Designing an antibody Fv against 4-carboxymuconolactone decarboxylase

How does a protein hold a surface where greasy leucines lie among charged arginines and polar backbone groups? It must cover the hydrocarbon while leaving each polar group either a partner or access to water. That is the problem posed by this site on 4-carboxymuconolactone decarboxylase from Actinomycetes, where helices run out into loops.

The target sequence is: MRVRREVLGDAHVDRAGAATTEFTRPFQDYITEAAWGAVWTRDGLDRRTRSCVTLAVLTALGHREELAMHVRAALRNGLSPAEIGEVLLHTAVYAGVPAANTAFAIAQKVLNEL

The starting Fv is: VH: EVQLQESGPSLVKPSQTLSLTCSVTGDPLTAKRRSWIRKFPGNKLEYMGYIDHDGKTYYHPSLKSRISITRDTSKNQYYLQLNSVTTEDTATYYCASNKRGVWGAGTTVTVSS VL: DIVLTQSPATLSVTPGDSVSLSCRASQSVGYMLHWYQQKSHESPRLLIKYASTLASGIPSRFSGSGSGTDFTLSINSVETEDFGMYFCQQTLRKLQTFGGGTKLEIK

Here is the predicted structure of the unmutated complex.
Amino acid sequence: MRVRREVLGDAHVDRAGAATTEFTRPFQDYITEAAWGAVWTRDGLDRRTRSCVTLAVLTALGHREELAMHVRAALRNGLSPAEIGEVLLHTAVYAGVPAANTAFAIAQKVLNEL
Amino acid sequence: EVQLQESGPSLVKPSQTLSLTCSVTGDPLTAKRRSWIRKFPGNKLEYMGYIDHDGKTYYHPSLKSRISITRDTSKNQYYLQLNSVTTEDTATYYCASNKRGVWGAGTTVTVSS
Amino acid sequence: DIVLTQSPATLSVTPGDSVSLSCRASQSVGYMLHWYQQKSHESPRLLIKYASTLASGIPSRFSGSGSGTDFTLSINSVETEDFGMYFCQQTLRKLQTFGGGTKLEIK
């Protein structure tokens, strides 16, 4: 839970916690343990690098809401807007222009908000 | 172009309730997070809280017992209510949007007998 | 609470000078730091978002730098319309906080 809050921010984690139901709890528990407890805690890649990989994968797979969340997380974790743009641009080479165009639109919308 | 405008009394007596209105033009009230911020004499800024697009609120911990932020989407307005004011609540009150950092012009409220 | 400390409190300069204003955070805010200008009797005007991104319509003589805890707003060749108050703001947390401000005034 600590790492999840550090990466995504308290406001996001609080909303996810408040939205958890009996039906969704096993999945929320799995995410907390597997992703945030087991992977994001590892020292093999730093959080900046993990954030870059995450942005690229979410762009390629078209996970729009998760992408918006991770653009905000990237800014929190020390990626500048320019660096986020470089990740999306690089992703266009391998995932295609349509996916990257959508990702830039999402990132721009996040960057227009404070 | 989004514009925000504060309105309300300029003078409130101690122990009374301060009530302010923010009128929003240029987009629907529910499009973005809407905030209240105040600036004390001496230029210190304090974030008071917000009402989110879905109507959920957040309040500064020191104000939580006496603040309320509400809205009326049919009038495209949102409201600040601050109970039991003291002279320390004298400030310029701003409404603000998280979109592009837009603030209203501000309204000065003096709390005095 | 994340405390933002701005320095200097007042900066007296002649038009044409270049200046830098400091904002320091009590803990890391990543890039979640923004700069505003406020002139007397006006609403705050967003200058820089996310530490270094120039807001729409802001002249290129303004720039921002830094990340984490140490941030700088720079004005290259100050113009007479630039005199006024400058604030930093963090949006990392729900409880947003502002710096105490730097007054830029004519020498």

Every structure here, and every gain, loss or lack of change, is estimated by computation rather than measured. Numbering runs sequentially along each chain, without an antibody scheme. Binder residues are marked VH or VL, and unmarked residues belong to the target. Each step alters the best design so far, called the template.

Q: VL Gly30 in CDR-L1 grazes the target's Leu75 and Arg76, and VL Thr53 in CDR-L2 grazes Pro81. What follows from VL p.Gly30Ile and VL p.Thr53Val?

A: The predicted effect is strongly negative, so the starting design remains the template. No reliable pose emerges to explain why. Glycine may allow a loop shape that a branched side chain resists, but neither replacement is tested alone.

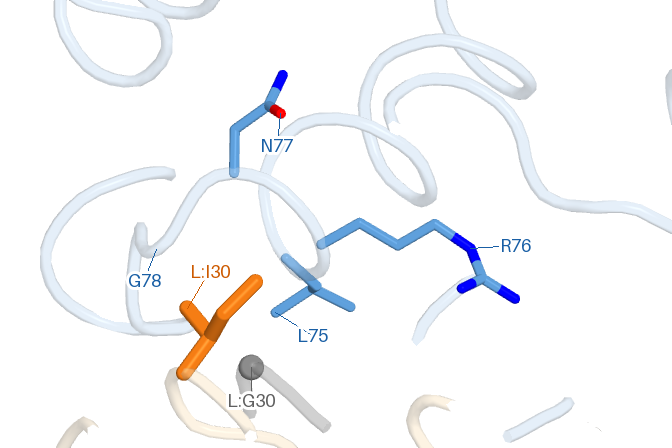
VL p.Gly30Ile is shown by target Leu75 and Arg76, with the old residue gray, the new one orange and the target's residues blue. Each close-up shows one of several predicted models, with close polar atoms joined by dashes; the text counts only contacts that most of the models share.

Q: VH Lys32 pairs with Glu113 but lies near the like-charged Lys109, VH Lys99 brushes Asn112, and VL Leu92 rests on Arg76. What about VH p.Lys32Arg, VH p.Lys99Asn and VL p.Leu92Val?

A: The modelled interaction gets stronger, and this becomes the template. VL Val92 keeps the packing and adds a backbone hydrogen bond to Arg76. VH Arg32 has no lasting contact, and VH Asn99 still only brushes Asn112. The new bond and reduced repulsion may both contribute.

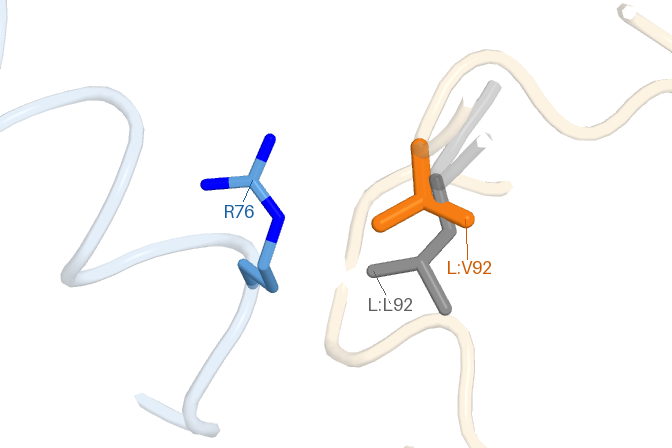
VL p.Leu92Val is shown with target Arg76.

Q: VL Tyr50 in CDR-L2 covers Leu75, Pro81 and Leu111 and hydrogen-bonds to the Glu113 backbone. VL Val29 skims Leu75 and Arg76, as VH Asn99 does Asn112. How do VH p.Asn99Arg, VL p.Val29Ser and VL p.Tyr50Asn fare?

A: They are expected to hurt, and are dropped. VL Asn50 bonds to the Leu111 backbone but lacks the ring's packing, a plausible cost, and VL Ser29 loses touch. VH Arg99 gains a backbone bond to Leu114, while VH Asn98 and VH Arg100 lose theirs to Leu114 and Asn112.

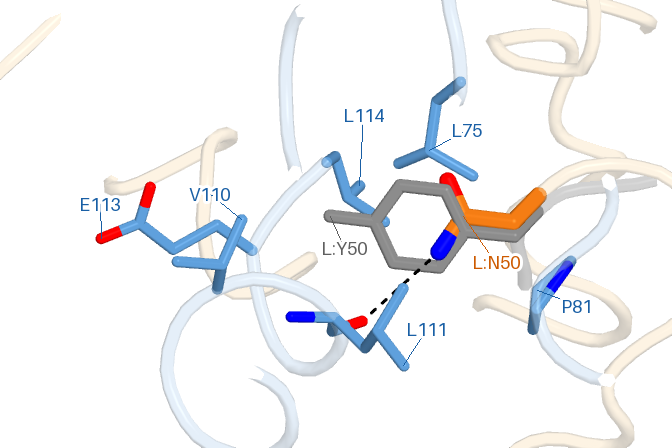
VL p.Tyr50Asn is shown among target Leu75, Pro81, Leu111 and Glu113.

Q: In CDR-H3, VH Asn98 bonds backbone to backbone with Leu114, which VH Gly101 just reaches. VL Val29 skims Leu75 and Arg76. What comes of VH p.Asn98Asp, VH p.Gly101Arg and VL p.Val29Pro?

A: They are expected to reduce affinity sharply, and the template stands. The Fv cannot be placed with confidence. Removing a glycine and adding a proline both restrict the backbone, so distorted loops are one possibility.

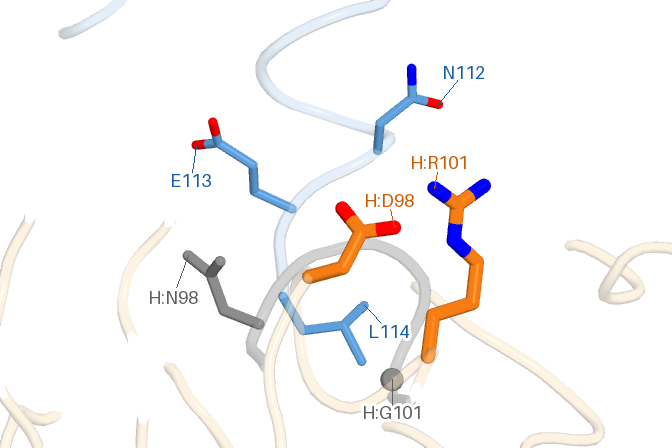
VH p.Asn98Asp and VH p.Gly101Arg are laid onto the template's pose beside target Asn112, Glu113 and Leu114.

Q: VL His34 lies against Leu114, VL Tyr50 covers Leu75, Pro81 and Leu111, and VL Val29 sits at the margin. Where do VL p.Val29Trp, VL p.His34Tyr and VL p.Tyr50Met lead?

A: The modelled interaction gets much weaker, and none is kept. Without a trustworthy pose, crowding by the larger rings and loss of the original tyrosine are only candidate causes.

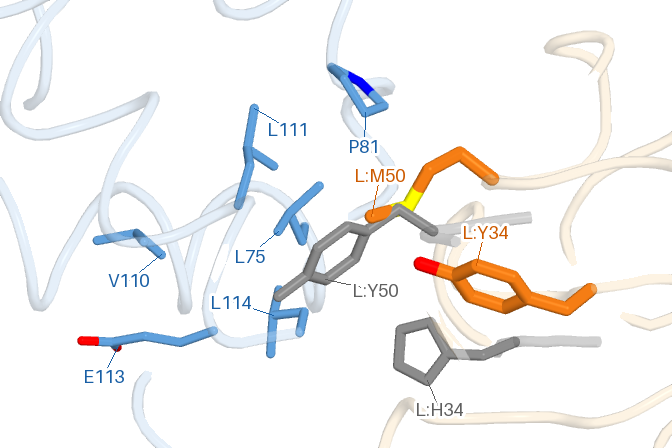
VL p.Tyr50Met and VL p.His34Tyr appear with target Leu75, Pro81, Leu111 and Leu114.

Q: VL Met32 touches Leu75 and Arg76, VL Val92 holds Arg76, and VL Arg93 grazes Asp10. What happens with VL p.Met32Trp, VL p.Val92Trp and VL p.Arg93His?

A: This set is expected to hurt badly and is discarded. No convincing complex forms in the model, perhaps because two tryptophans are too bulky to fit around Arg76.

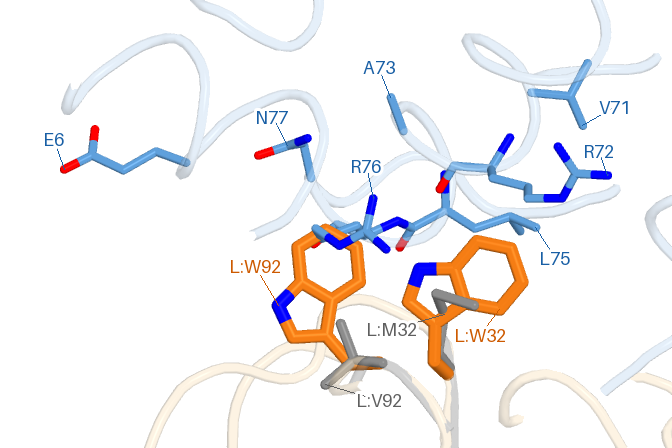
VL p.Met32Trp and VL p.Val92Trp are laid onto the template's pose near target Leu75 and Arg76.

Q: VL Thr53 scarcely reaches Pro81, while VL Val92 packs against Arg76 and bonds to it. What do VL p.Thr53Ile and VL p.Val92Phe do?

A: The predicted effect is positive, and both enter the template. VL Ile53 packs against Pro81 and Leu111, and VL Phe92 preserves both interactions with Arg76. Nearby, VL Tyr31 takes over Pro81 packing from VL Tyr50, and VL Lys49 gains a hydrogen bond to Asn112. Fuller coverage of nonpolar surface is a likely reason.

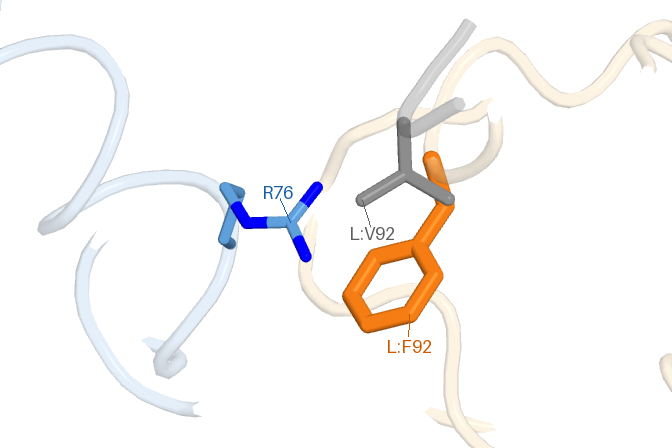
VL p.Val92Phe is drawn beside target Arg76.

Q: VL His34 and the framework residue VL Lys49 both contact Leu114, and the lysine also bonds to Asn112 and the Leu111 backbone. VL Lys94 touches Ala11 and pairs with Asp14. What of VL p.His34Ile, VL p.Lys49Leu and VL p.Lys94Met?

A: They are expected to reduce affinity greatly, so the template stays. VL Ile34 and VL Leu49 still meet Leu114, and VL Met94 meets Asp10 and Ala11, but the lysines' polar bonds vanish. VL Leu46 and VL Thr91 also release Leu114. These losses probably outweigh new contacts from VL Tyr50 to Val110 and Glu113.

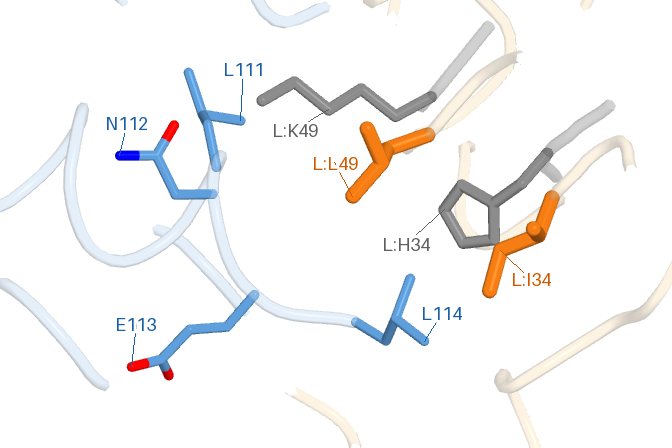
VL p.Lys49Leu and VL p.His34Ile are shown with target Leu111 through Leu114.

Q: VH Asn99 brushes Asn112, VH Arg100 shares a backbone bond with it, and VL Lys94 engages Ala11 and Asp14. How do VH p.Asn99His, VH p.Arg100Met and VL p.Lys94Asp turn out?

A: Together they are expected to enhance affinity, and all are carried forward. VH Met100 retains the backbone bond and adds packing against Asn112, while VH His99 stays peripheral. VL Asp94 only grazes Ala11, with no salt bridge. The added packing, or less positive charge near the target's arginines, may compensate.

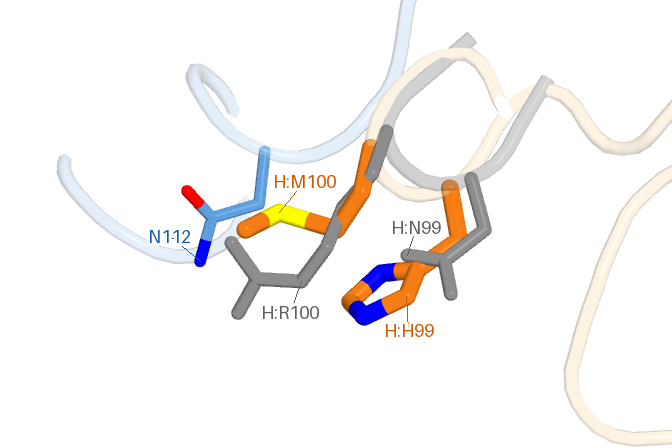
VH p.Arg100Met and VH p.Asn99His appear beside target Asn112.

Q: VH Tyr50 skims Arg15. In CDR-L3, VL Thr91 rests on Leu114 and VL Phe92 holds Arg76. What results from VH p.Tyr50Phe, VL p.Thr91Ser and VL p.Phe92Leu?

A: The modelled interaction gets weaker, leaving the template unchanged. VL Ser91, a methyl group smaller, hardly reaches Leu114. VL Leu92 packs against Arg76 without the backbone bond, and VH Phe50 has no steady partner. The two CDR-L3 losses seem the likelier cause.

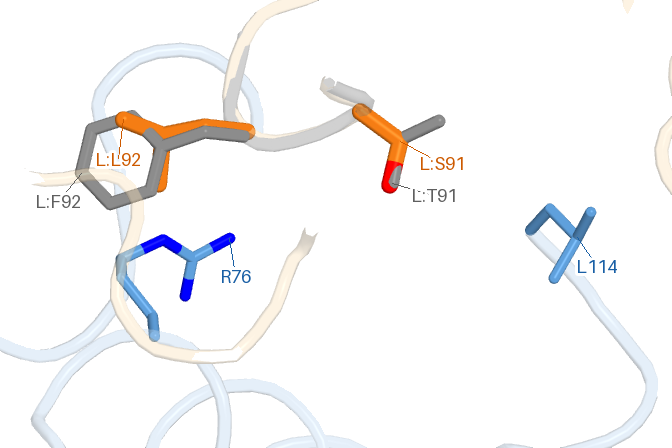
VL p.Phe92Leu and VL p.Thr91Ser are drawn with target Arg76 and Leu114.

Q: VH Arg32 has no stable contact, VH His99 brushes Asn112, and VL Met32 lies on Leu75 and Arg76. What about VH p.Arg32Ser, VH p.His99Arg and VL p.Met32Leu?

A: The predicted effect is roughly neutral, and the template is retained. VL Leu32 covers the same residues, suggesting that either aliphatic side chain serves, and the VH positions remain marginal. New hydrogen bonds from VL Tyr50 to Arg72, and from VL Thr91 to Arg72 and Leu114, bring no evident net benefit.

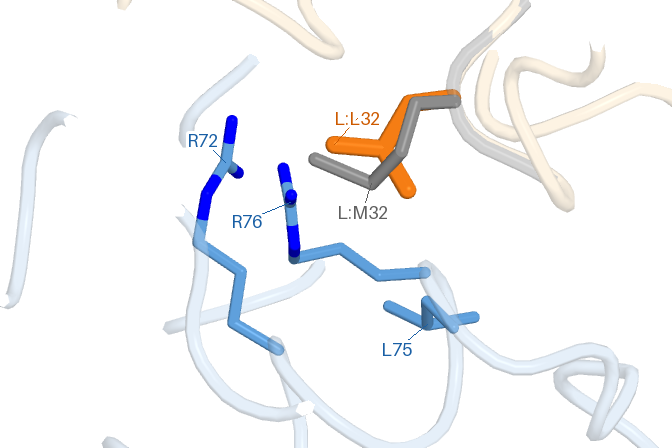
VL p.Met32Leu is shown near target Arg72, Leu75 and Arg76.

Q: VL Tyr31 bonds backbone to backbone with Leu75 and spreads over it and the loop from Gly78 to Pro81. VL Gly30 grazes Leu75 and Arg76, and VH Lys56 grazes Arg15. What follows from VH p.Lys56Asn, VL p.Gly30Ala and VL p.Tyr31Gln?

A: The step is expected to hurt and is not adopted. VL Ala30 packs against Arg76, but VL Gln31 touches only Leu79 and Ser80, without the backbone bond, and VL Met32 loses Leu75. VH Asn56 still grazes Arg15. The likely cost is that CDR-L1 lets go of Leu75.

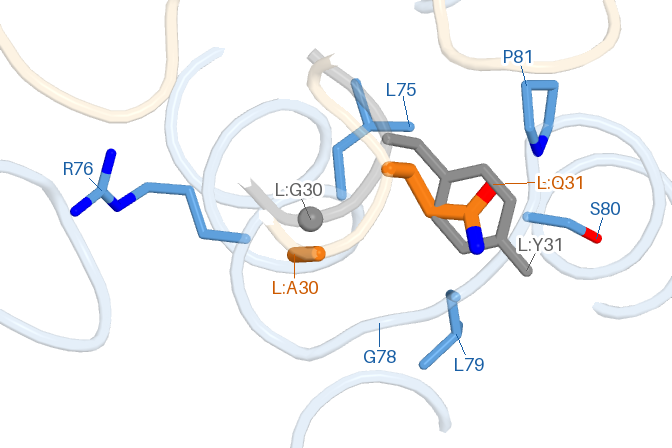
VL p.Tyr31Gln and VL p.Gly30Ala appear with target Leu75, Arg76 and Gly78 through Pro81.

Q: VH Asn98 has its backbone bond to Leu114, VH His99 brushes Asn112, and VL Arg93 now has no steady contact. How do VH p.Asn98Gly, VH p.His99Arg and VL p.Arg93Asp fare?

A: Their predicted effect is strongly negative, and the template holds. VH Arg99 reaches Leu114 and pairs with Glu113, but approaches the like-charged Arg15 and Arg72. VH Gly98 and VL Asp93 make no lasting contact, VH Met100 loses Asn112, and VL Lys49 loses packing against Leu111. Glycine may loosen CDR-H3 at the expense of its backbone bonds.

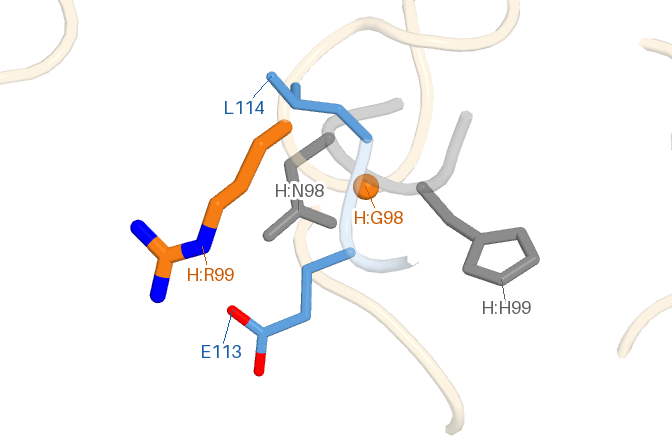
VH p.His99Arg and VH p.Asn98Gly are shown by target Glu113 and Leu114, with the template laid onto the new pose.

Q: VH Asp52 forms a salt bridge with Arg15, VL Ser52 skims Pro81, and VL Ile53 covers Pro81 and Leu111. Where do VH p.Asp52Val, VL p.Ser52Gln and VL p.Ile53Val lead?

A: The modelled interaction is about as strong as before, and the template stays. The salt bridge disappears and VL Val53 keeps only Pro81, while VL Gln52 packs against Pro81 and bonds to the Ala82 backbone. Gains and losses may cancel.

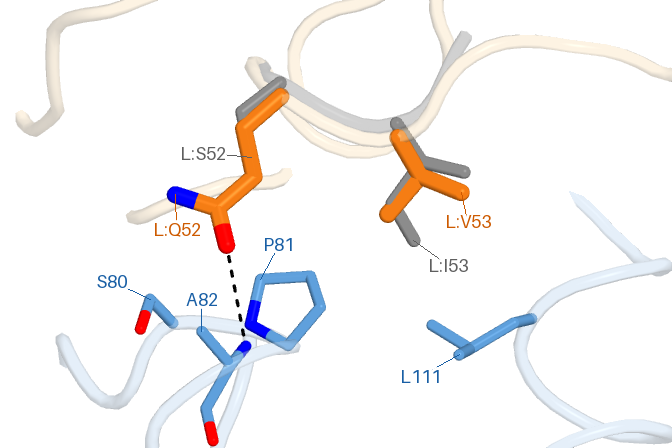
VL p.Ile53Val and VL p.Ser52Gln are drawn with target Pro81, Ala82 and Leu111.

Q: VH Asp54 has no steady partner, VL Tyr31 spans Leu75 and the following loop, and VL Thr91 rests on Leu114. What comes of VH p.Asp54Pro, VL p.Tyr31Gly and VL p.Thr91His?

A: They are expected to reduce affinity severely and are set aside. The pose shifts: VL Gly31 bonds to the Arg76 backbone, VL His91 leaves Leu114, and CDR-H3 loses its backbone bonds. New contacts include a salt bridge from VH Lys56 to Asp14, but VL Asp94 nears the like-charged Asp10. Removing one ring and crowding Leu114 with another may unseat the Fv.

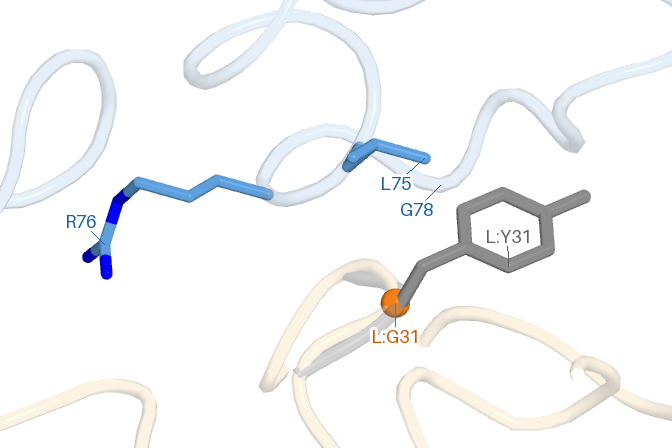
VL p.Tyr31Gly is shown by target Leu75, Arg76 and Gly78, with the template laid onto the new pose.

Q: VL Tyr31 holds Leu75 and Gly78 through Pro81, and VL Met32 touches Leu75 and Arg76. What happens with VL p.Tyr31Gln and VL p.Met32Leu?

A: Little change in affinity is expected, and the template remains. VL Gln31 keeps the backbone bond and all the packing except Pro81, which VL Tyr50 picks up. VL Leu32 matches the methionine's contacts. Glutamine thus seems acceptable here, and its earlier loss of Leu75 may reflect the accompanying VL Ala30, although other replacements differ too.

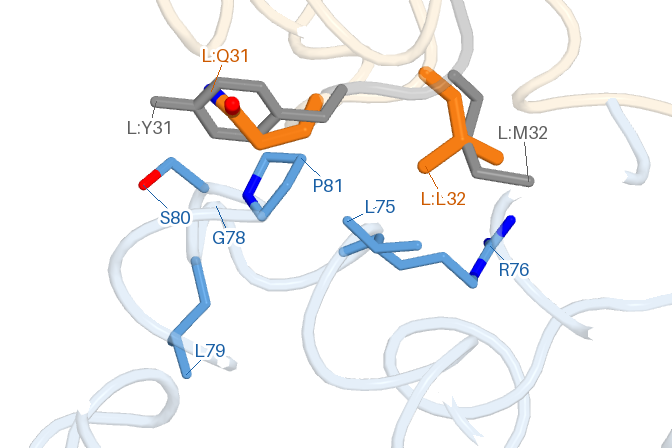
VL p.Tyr31Gln and VL p.Met32Leu appear with target Leu75, Arg76 and Gly78 through Pro81.

The best design is therefore the template from step nine, with a confidently modelled interface and a predicted interaction far stronger than at the start. It carries VH p.Lys32Arg, VH p.Lys99His, VH p.Arg100Met, VL p.Thr53Ile, VL p.Leu92Phe and VL p.Lys94Asp.

Its sequence is: VH: EVQLQESGPSLVKPSQTLSLTCSVTGDPLTARRRSWIRKFPGNKLEYMGYIDHDGKTYYHPSLKSRISITRDTSKNQYYLQLNSVTTEDTATYYCASNHMGVWGAGTTVTVSS VL: DIVLTQSPATLSVTPGDSVSLSCRASQSVGYMLHWYQQKSHESPRLLIKYASILASGIPSRFSGSGSGTDFTLSINSVETEDFGMYFCQQTFRDLQTFGGGTKLEIK

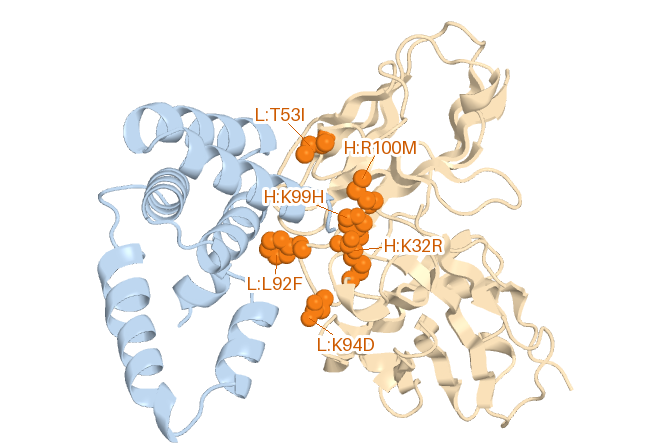
The final complex is shown with the target pale blue, the binder pale orange and side chains that differ from the start as orange spheres.

The predictions favor a binder that covers Leu75, Pro81, Leu111 and Leu114 while hydrogen-bonding to the nearby backbone. VL supplies most of the cover, through aromatic VL Tyr50, branched nonpolar VL Ile53, tyrosine or glutamine at VL 31, and methionine or leucine at VL 32. VL His34, VL Leu46, VL Lys49 and VL Thr91 surround Leu114, with the lysine adding polar bonds. VL Phe92 on Arg76 and VH Met100 on Asn112 each combine a nonpolar side chain with a backbone bond, and VH Asn98 holds the Leu114 backbone.

Because replacements come in groups, these preferences are inferences. With that caution, the predictions argue against replacing VL Gly30 or VH Gly101, putting glycine at VL 31 or VH 98, forcing tryptophans around Arg76, or making the polar neighbors of Leu114 purely greasy. Salt bridges at the rim appear negotiable, whereas the backbone bonds and the packing around the target's leucines appear worth preserving.